# Nanobody substitutions at the surface of a DinB-like protein

The target is a DinB-like domain-containing protein from Bacillales.

Target sequence: MLTRPTVNEYPPFYKRYIDLVPEQDLFSFLEQQSKEVDERLRDLPEDKWGYRYAPNKWRLKEVVGHIIDTELIMHFRLFHISRGDHAPLSGFDQEDYIQASPYGAYDPNSLLDYHKNVRQTTLSTLKGLTDDDWLKQGCIDDQPISTRSLAFIIAGHTLHHLNMIKEKYL

Starting nanobody (VHH): QVKLEESGGGLVQAGGSLRLSCAASGRTDSLLYSGWFRQTPGKERELVAAIFLDDGSTHYADSVKGRFTISRDNAKSTVYLQMNSLKPEDTAVYYCAAAIEDAFGYYWGPGTQVTVSS

Predicted complex (target, then binder):
């Protein structure tokens, strides 16, 4: 049974994201969150997608692109660790990724479809994991992290940015 | 990019104090998290203390709790580690680390040696 990771299963930095995830079935939360991303954003006017709430801040498209980037990377880390692979994993620079990205040119509906597809792939990976797989540990930047921590981070990171979009972009 | 530089290391007698500084330059307005790790030869880096730069909340390893204090000066993009009641087992290279808002990896400084003599 998938349960919430304990504090020794992840670096303290991620606690901020993990703590945002409510006490409920994580699979149901992730499915509902995908619908919420779509429902909140799909009908926004085109000029809203290009909006920056301050100079040198990302456009709304780029915030959504960052959510996608992070889920792809955290999903890969989760997959890697769940296979018992102990090879160390590196961090990434989110600004460099957005700067190199094509997200500014995406049609907004295509971007939301991309997020939905990424989430569906994540859910497919999670449904295949055994109880033992959820408890496996790997290493990011010399810090231990468990498979289940990464699933909670995906949920919490997306929630963090949805909250920020509501506060700063909507 | 973010560049980190430590200062304040050195040799001190047991029971003494040192204050480490970590100055950040580059894209510092996105930094959310900073802290100190330490490493002895043949061992992995261990977290010593960390601070969230937005709200000031802190975390300490049990081995240093009550003796070390992490603090910040956001206007100077600088984080400090006050190390009191130093013990020989605190001898290590101390590395400053920082993470930007959503990065899932650290920027690292080059490290500064702290040596605590008996």

The site on the target comprises the helical residues P12, F13, Y14, R16, Y17, H66, T70, M74, Q94, H157, H160 and H161, the strand residue Q143, and the loop residues N56, G91, F92, D93, D141 and D142. All structures and binding outcomes here are computed predictions, not assay measurements.

Numbering is sequential along each chain and follows no antibody scheme. Every substitution is in the binder, and each variant is built on and compared with the template, the best design so far.

## 1. L32Y/Y106F

L32Y/Y106F leaves predicted affinity about the same. In CDR1, Y32 keeps the leucine's contact with target F13 and adds packing and a hydrogen bond to target R16. In CDR3, F106 retains the backbone hydrogen bond to target D141 and rests against target Q143, suggesting that the tyrosine hydroxyl is dispensable. The added contacts bring no net benefit, and the template is unchanged.

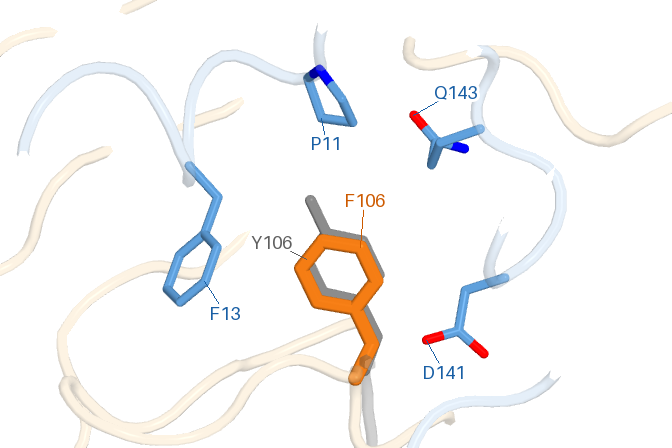
Y106F is shown with the old side chain in gray, the new one in orange, and target P11, F13, D141 and Q143 in blue. Each close-up shows one of several predicted models, with close polar atoms joined by dashes; the description keeps to bonds found in a majority of the models.

## 2. A99L/G105K

The CDR3 pair A99L/G105K is predicted to strengthen binding and becomes the template. L99 meets target F13 as the alanine did, but offers more nonpolar surface. Where G105 only grazed the target, K105 lies along target G91, F92 and D93. Binder F104 gains a backbone hydrogen bond with target F92, while binder R27 loses its salt bridge to target D93. Fuller packing probably explains the gain, though neither substitution is tested alone.

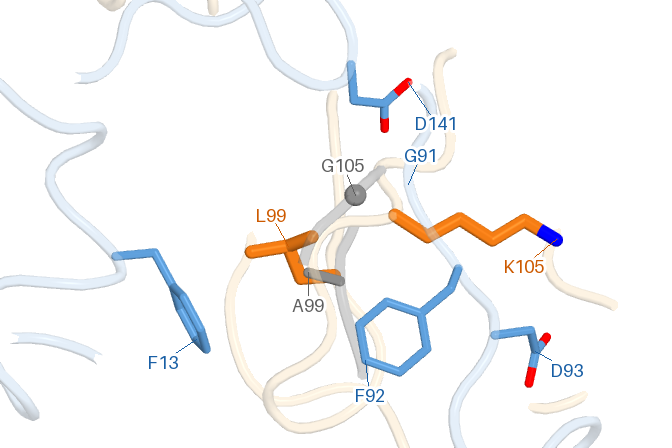
G105K and A99L are shown with target F13, G91, F92, D93 and D141.

## 3. D102T/Y106Q

With D102T/Y106Q, computed binding goes down sharply, and the template stays. Binder D102, in CDR3, had hydrogen bonded to target Y17, H66, H157 and H161, while Y106 lay against target Q143. The variant cannot be placed reliably, so its contacts are unknown. A short, neutral threonine is plausibly a poor replacement for a carboxylate among histidines, and losing the ring at 106 may add to the cost.

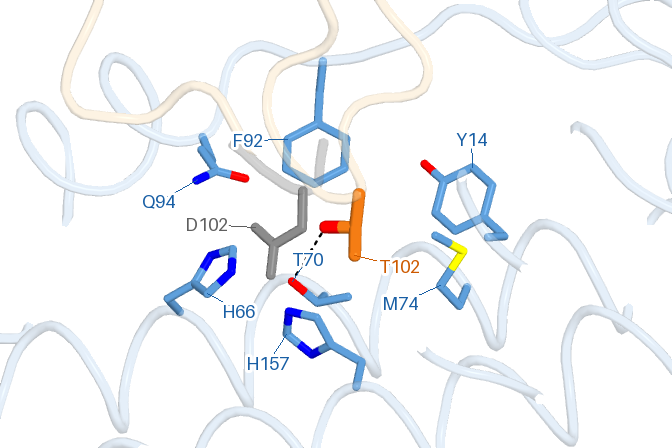
D102T is shown with target Y14, H66, T70, M74, F92, Q94 and H157.

## 4. E101Y/F104W

E101Y/F104W, both in CDR3, makes little difference to computed binding and is not kept. E101 only brushed target Q94, whereas Y101 bonds to it through the backbone and also hydrogen bonds to target H160. W104 keeps the phenylalanine's contacts with target Y14, M74 and F92 and extends to target Y17, T70, I153 and H157. The pocket seems to accommodate a larger ring, without evident reward.

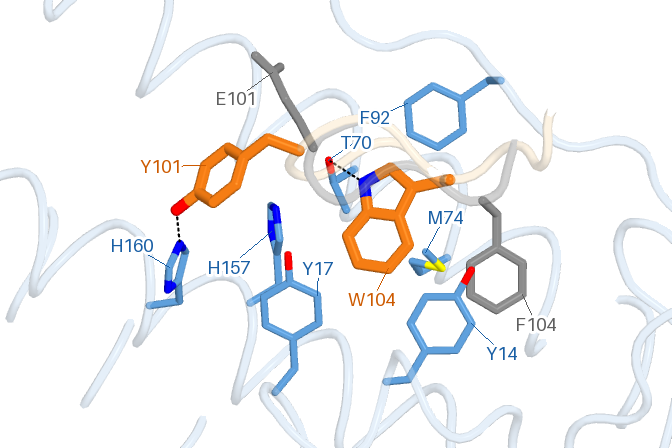
F104W and E101Y are shown with target Y14, Y17, T70, M74, F92, H157 and H160.

## 5. Y33L/I100A

Y33L/I100A is expected to be a much weaker binder and is discarded. In the template, Y33 of CDR1 sits against target F13, and I100 of CDR3 has only marginal contact with target Q94. No dependable pose emerges for the variant. Loss of aromatic packing at 33 is a likely cause, although alanine at 100 could also alter the loop.

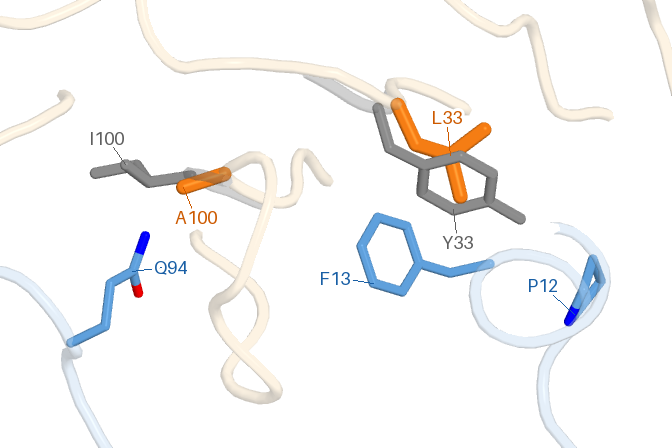
Y33L and I100A are shown with target P12, F13 and Q94.

## 6. Y33M/Y106H

Predicted affinity is lower for Y33M/Y106H, so the template stands. M33 fails to maintain the tyrosine's contact with target F13. H106 keeps the backbone hydrogen bond to target D141 and adds a side-chain bond to it, but no longer lies against target Q143. The new polar contact apparently does not make up for the packing of the tyrosines.

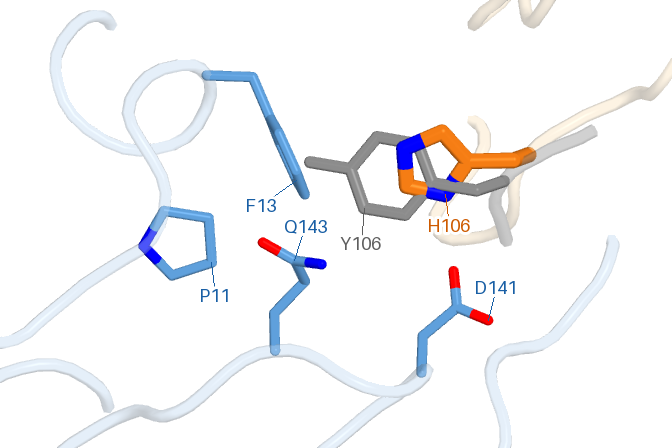
Y106H is shown with target P11, F13, D141 and Q143.

## 7. I100L/Y106P

I100L/Y106P is predicted to weaken binding greatly and is dropped. I100 made little contact, whereas Y106 touched target Q143 and hydrogen bonded through its backbone to target D141. The variant's placement is uncertain. Proline removes both the aromatic ring and the backbone NH, making it a likelier cause than the conservative change at 100.

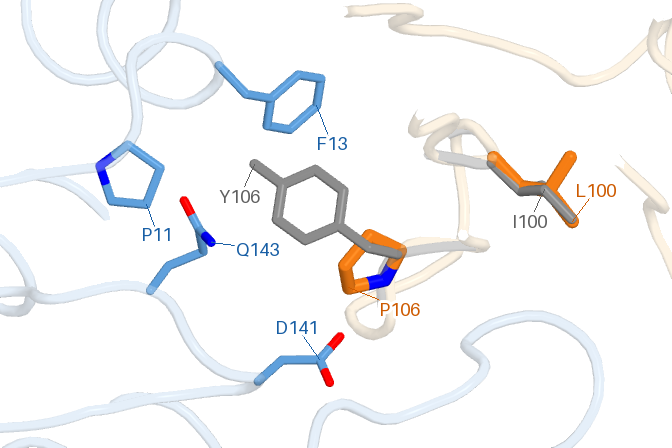
Y106P and I100L are shown with the variant laid onto the template's pose, beside target P11, F13, D141 and Q143.

## 8. D102Y/A103E

Computed binding falls steeply with D102Y/A103E, which is not retained. In the template, D102 bonds to target Y17 and the histidine cluster, and the A103 backbone bonds to target Q94. No trustworthy complex is obtained for the variant. A bulky ring followed by a long acidic side chain may not fit where these small residues sat.

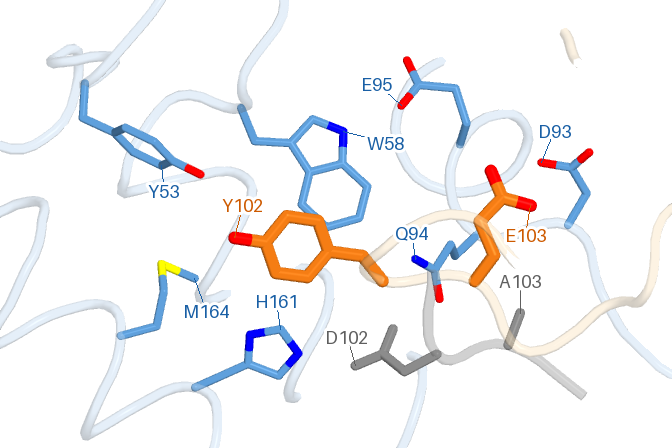
D102Y and A103E are shown with target Y53, W58, D93, Q94, E95, H161 and M164.

## 9. F52Y/I100K

Predicted affinity is higher for F52Y/I100K, the new template. In CDR2, Y52 preserves the ring's packing against target F13 and R16 and adds hydrogen bonds to the backbone of target P12 and F13. K100 replaces a scarcely engaged isoleucine and forms a salt bridge with target D93. Either change could account for the gain. Other contacts also rearrange: binder R27 pairs with target D96, while binder D102 loses its bond to target H161.

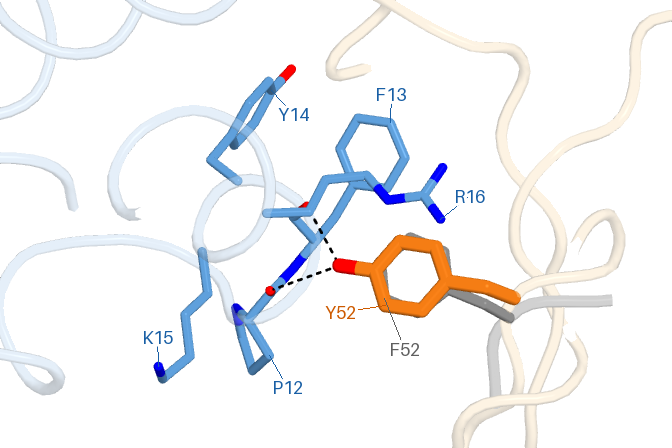
F52Y is shown with target P12, F13, Y14, K15 and R16.

## 10. S34A/Y52W

S34A/Y52W is expected to bind about as well as the template, which remains in place. Position 34 in CDR1 has no stable target contact as either residue. W52 still lies against target F13 and R16 but gives up the tyrosine's hydrogen bonds to the target backbone. Those bonds may matter less than the ring, or new contacts may compensate, such as a salt bridge from binder K100 to target E95.

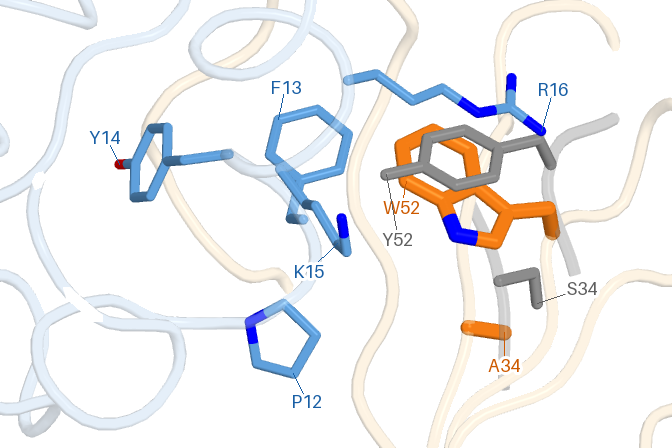
Y52W and S34A are shown with target P12, F13, Y14, K15 and R16.

## 11. K100P/A103S

Computed binding goes up with K100P/A103S, and both substitutions are carried forward. P100 forfeits the salt bridge to target D93 and has no lasting target contact. S103 hydrogen bonds to target Q94, replacing the alanine's backbone bond to target Y14. The pose shifts: binder Y33 bonds to the backbone of target F13, framework F37 meets target Q143, and framework R45 forms a salt bridge with target D142. Proline may stiffen CDR3 in a useful shape, but its effect cannot be separated from the serine's.

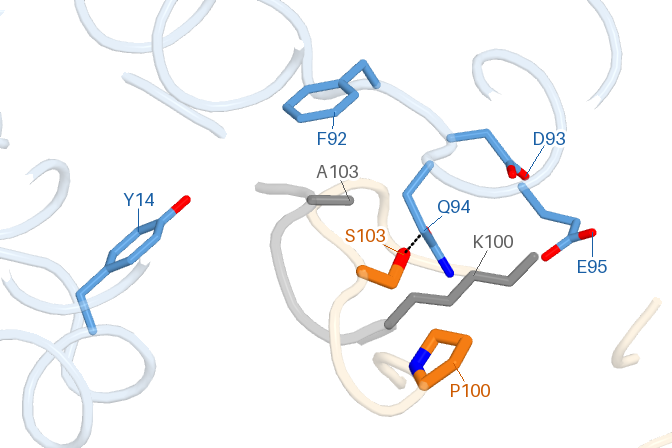
A103S and K100P are shown with target Y14, F92, D93, Q94 and E95.

## 12. Y33W/S57M

Y33W/S57M has far lower predicted affinity and is set aside. Y33 had both packed against target F13 and bonded to its backbone, while S57 in CDR2 only skimmed target R16. The variant has no well-defined binding mode. Tryptophan lacks the hydroxyl and may be too large at 33, though a cost from M57 cannot be excluded.

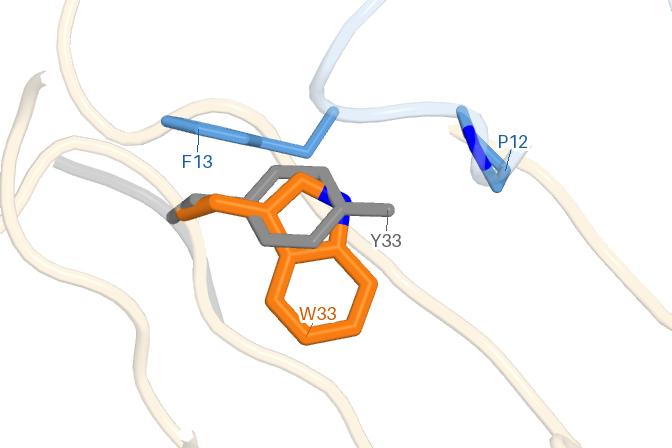
Y33W is shown with target P12 and F13.

## 13. D54E/L99M

D54E/L99M is predicted to weaken binding severely, leaving the template as it is. Beforehand, D54 in CDR2 forms a salt bridge with target R16, and L99 contacts target F13. The new contacts cannot be assigned with confidence. Because the substitutions preserve charge and hydrophobicity, the loss suggests that side-chain length or shape matters at one or both positions.

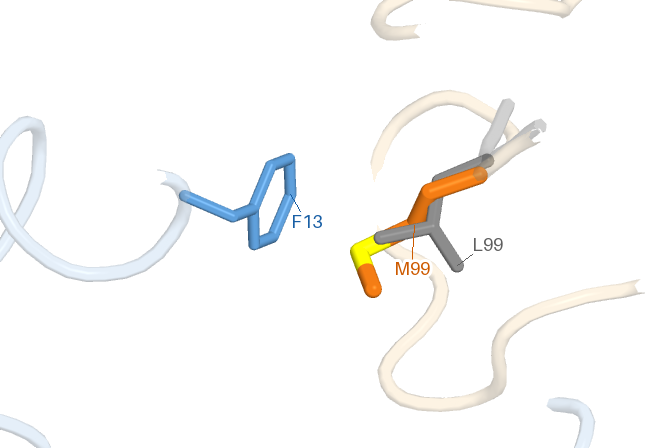
L99M is shown with target F13.

## 14. L32N/Y106N

L32N/Y106N is expected to be a far weaker binder and is not adopted. L32 lay at the margin of target R16, while Y106 rested on target D141 and hydrogen bonded to target Q143. The variant settles into no reliable pose. Asparagine probably cannot reproduce the tyrosine's reach and packing, and a polar residue at 32 could also disturb CDR1.

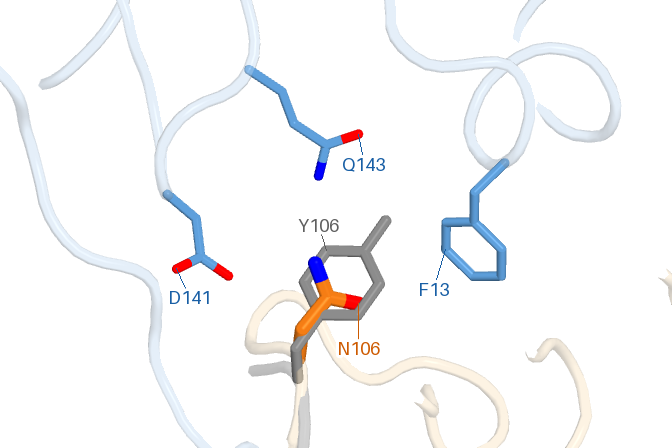
Y106N is shown with target F13, D141 and Q143.

## 15. Y52W/S57D

Y52W/S57D is expected to be a stronger binder and becomes the template. W52 keeps the packing against target F13 and R16 but loses the bond to the target F13 backbone. S57 was in slight contact with target R16, and D57 has no steady partner. These contacts do not explain the gain. Y52W brought no improvement alongside S34A, so longer-range attraction between D57 and target R16 is one possibility, but that earlier variant had a different template.

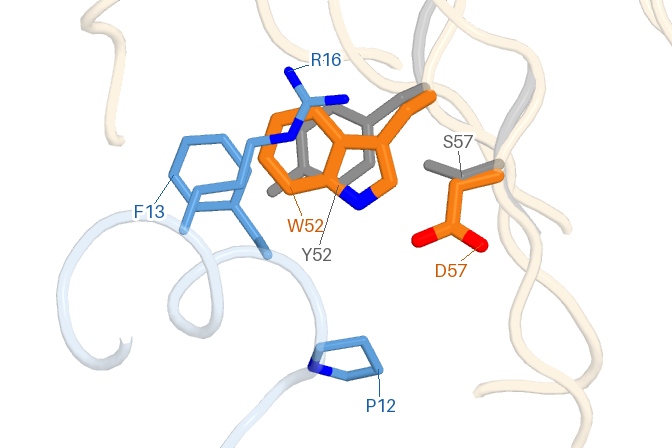
Y52W and S57D are shown with target P12, F13 and R16.

## 16. D102E/Y106S

For D102E/Y106S, computed binding goes down by a wide margin, and the template is retained. D102 bonded to target H160 and touched target H161, whereas E102 hydrogen bonds to target Y17, H66, H157, H160 and H161. S106 bonds to target D141 but loses the tyrosine's packing there and its bond to target Q143. Framework packing against target D142 and Q143 also diminishes. Lost packing may outweigh the richer polar network, or the longer acid may itself be unfavorable.

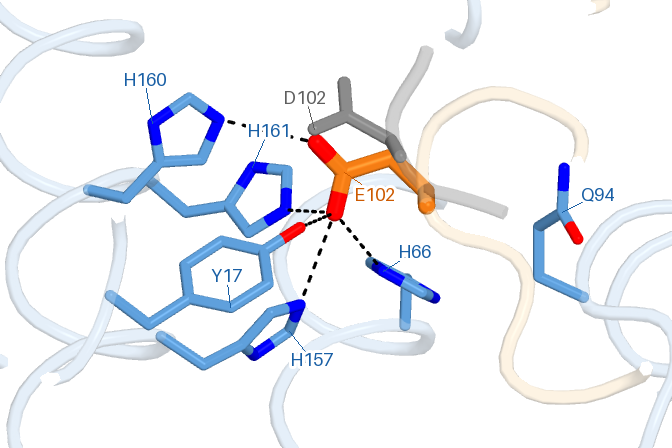
D102E is shown with target Y17, H66, Q94, H157, H160 and H161.

## 17. L99S/S103T

Predicted affinity is much lower with L99S/S103T, which is discarded. S99 loses the leucine's contact with target F13, and T103 exchanges the hydrogen bond to target Q94 for packing against target F92 and Q94. The pose moves, bringing binder R27 to target D93, E95 and D96 while framework F37 and R45 lose contacts with target Q143 and D142. Either the missing hydrophobic side chain or the added methyl group could drive this shift.

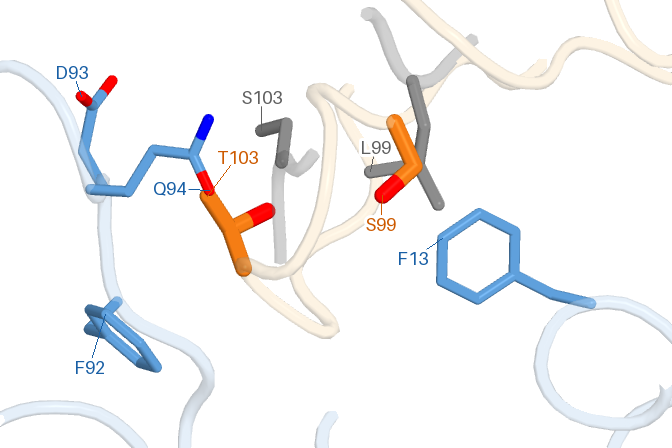
S103T and L99S are shown with target F13, F92, D93 and Q94.

## 18. D55N/F104S

D55N/F104S is predicted to weaken binding greatly and is not kept. In CDR2, N55 reduces the salt bridge with target R16 to a neutral hydrogen bond. F104 had filled a pocket lined by target F13, Y14, Y17, H66, T70, M74, F92 and H157, whereas S104 reaches only target R77 and F92. Emptying this largely aromatic pocket is probably the main cost, although the lost charge may contribute.

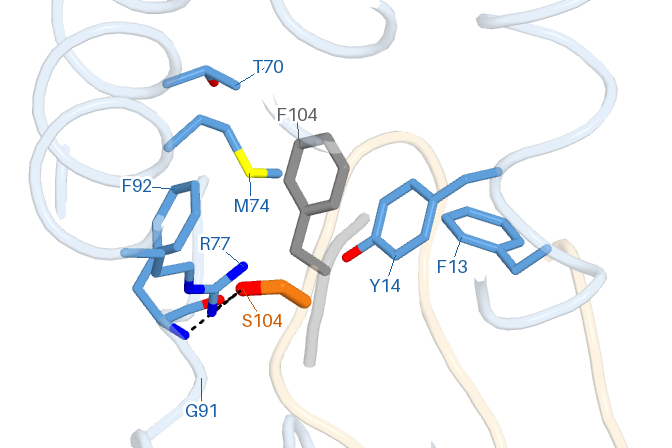
F104S is shown with target F13, Y14, T70, M74, R77, G91 and F92.

## The final design

The best design is variant 15, which carries F52W/S57D/A99L/I100P/A103S/G105K relative to the start. Its predicted affinity is far higher than that of the starting nanobody, and its interface is modelled with confidence.

Final sequence: QVKLEESGGGLVQAGGSLRLSCAASGRTDSLLYSGWFRQTPGKERELVAAIWLDDGDTHYADSVKGRFTISRDNAKSTVYLQMNSLKPEDTAVYYCAALPEDSFKYYWGPGTQVTVSS

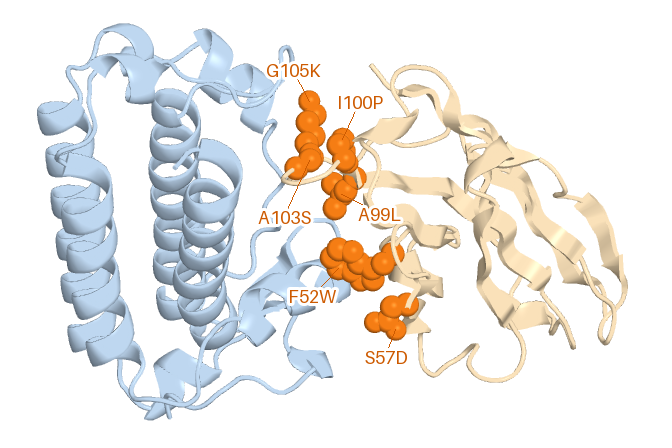
The whole final complex is shown with the target in pale blue, the binder in pale orange, and side chains that differ from the start as orange spheres.

## What the predictions favor

Because the substitutions come in pairs, preferences at single positions are inferences. In CDR3, the predictions favor an aromatic residue at 104, phenylalanine or tryptophan, for the pocket around target Y14, M74 and F92. They also favor aspartate at 102 beside the target histidines, a small serine at 103 for target Q94, and lysine at 105 along target F92 and D93. Tyrosine or phenylalanine suits 106, near target D141 and Q143, while position 100 needs no direct contact and accepts proline.

Target F13 is best surrounded by binder Y33, L99 and an aromatic ring at 52, with binder D54 and D55 pairing with target R16. Framework F37, R45 and L47 extend the interface over target D142 and Q143.

The changes to avoid are those found in variants with lower predicted affinity: replacing binder Y33 or D102, putting serine at 99 or 104, or giving 106 a proline or a smaller polar side chain. Even conservative substitutions at 54, 55, 99 and 103 call for caution. Overall, the predictions favor preserving aromatic packing and side-chain fit over simply adding hydrogen bonds.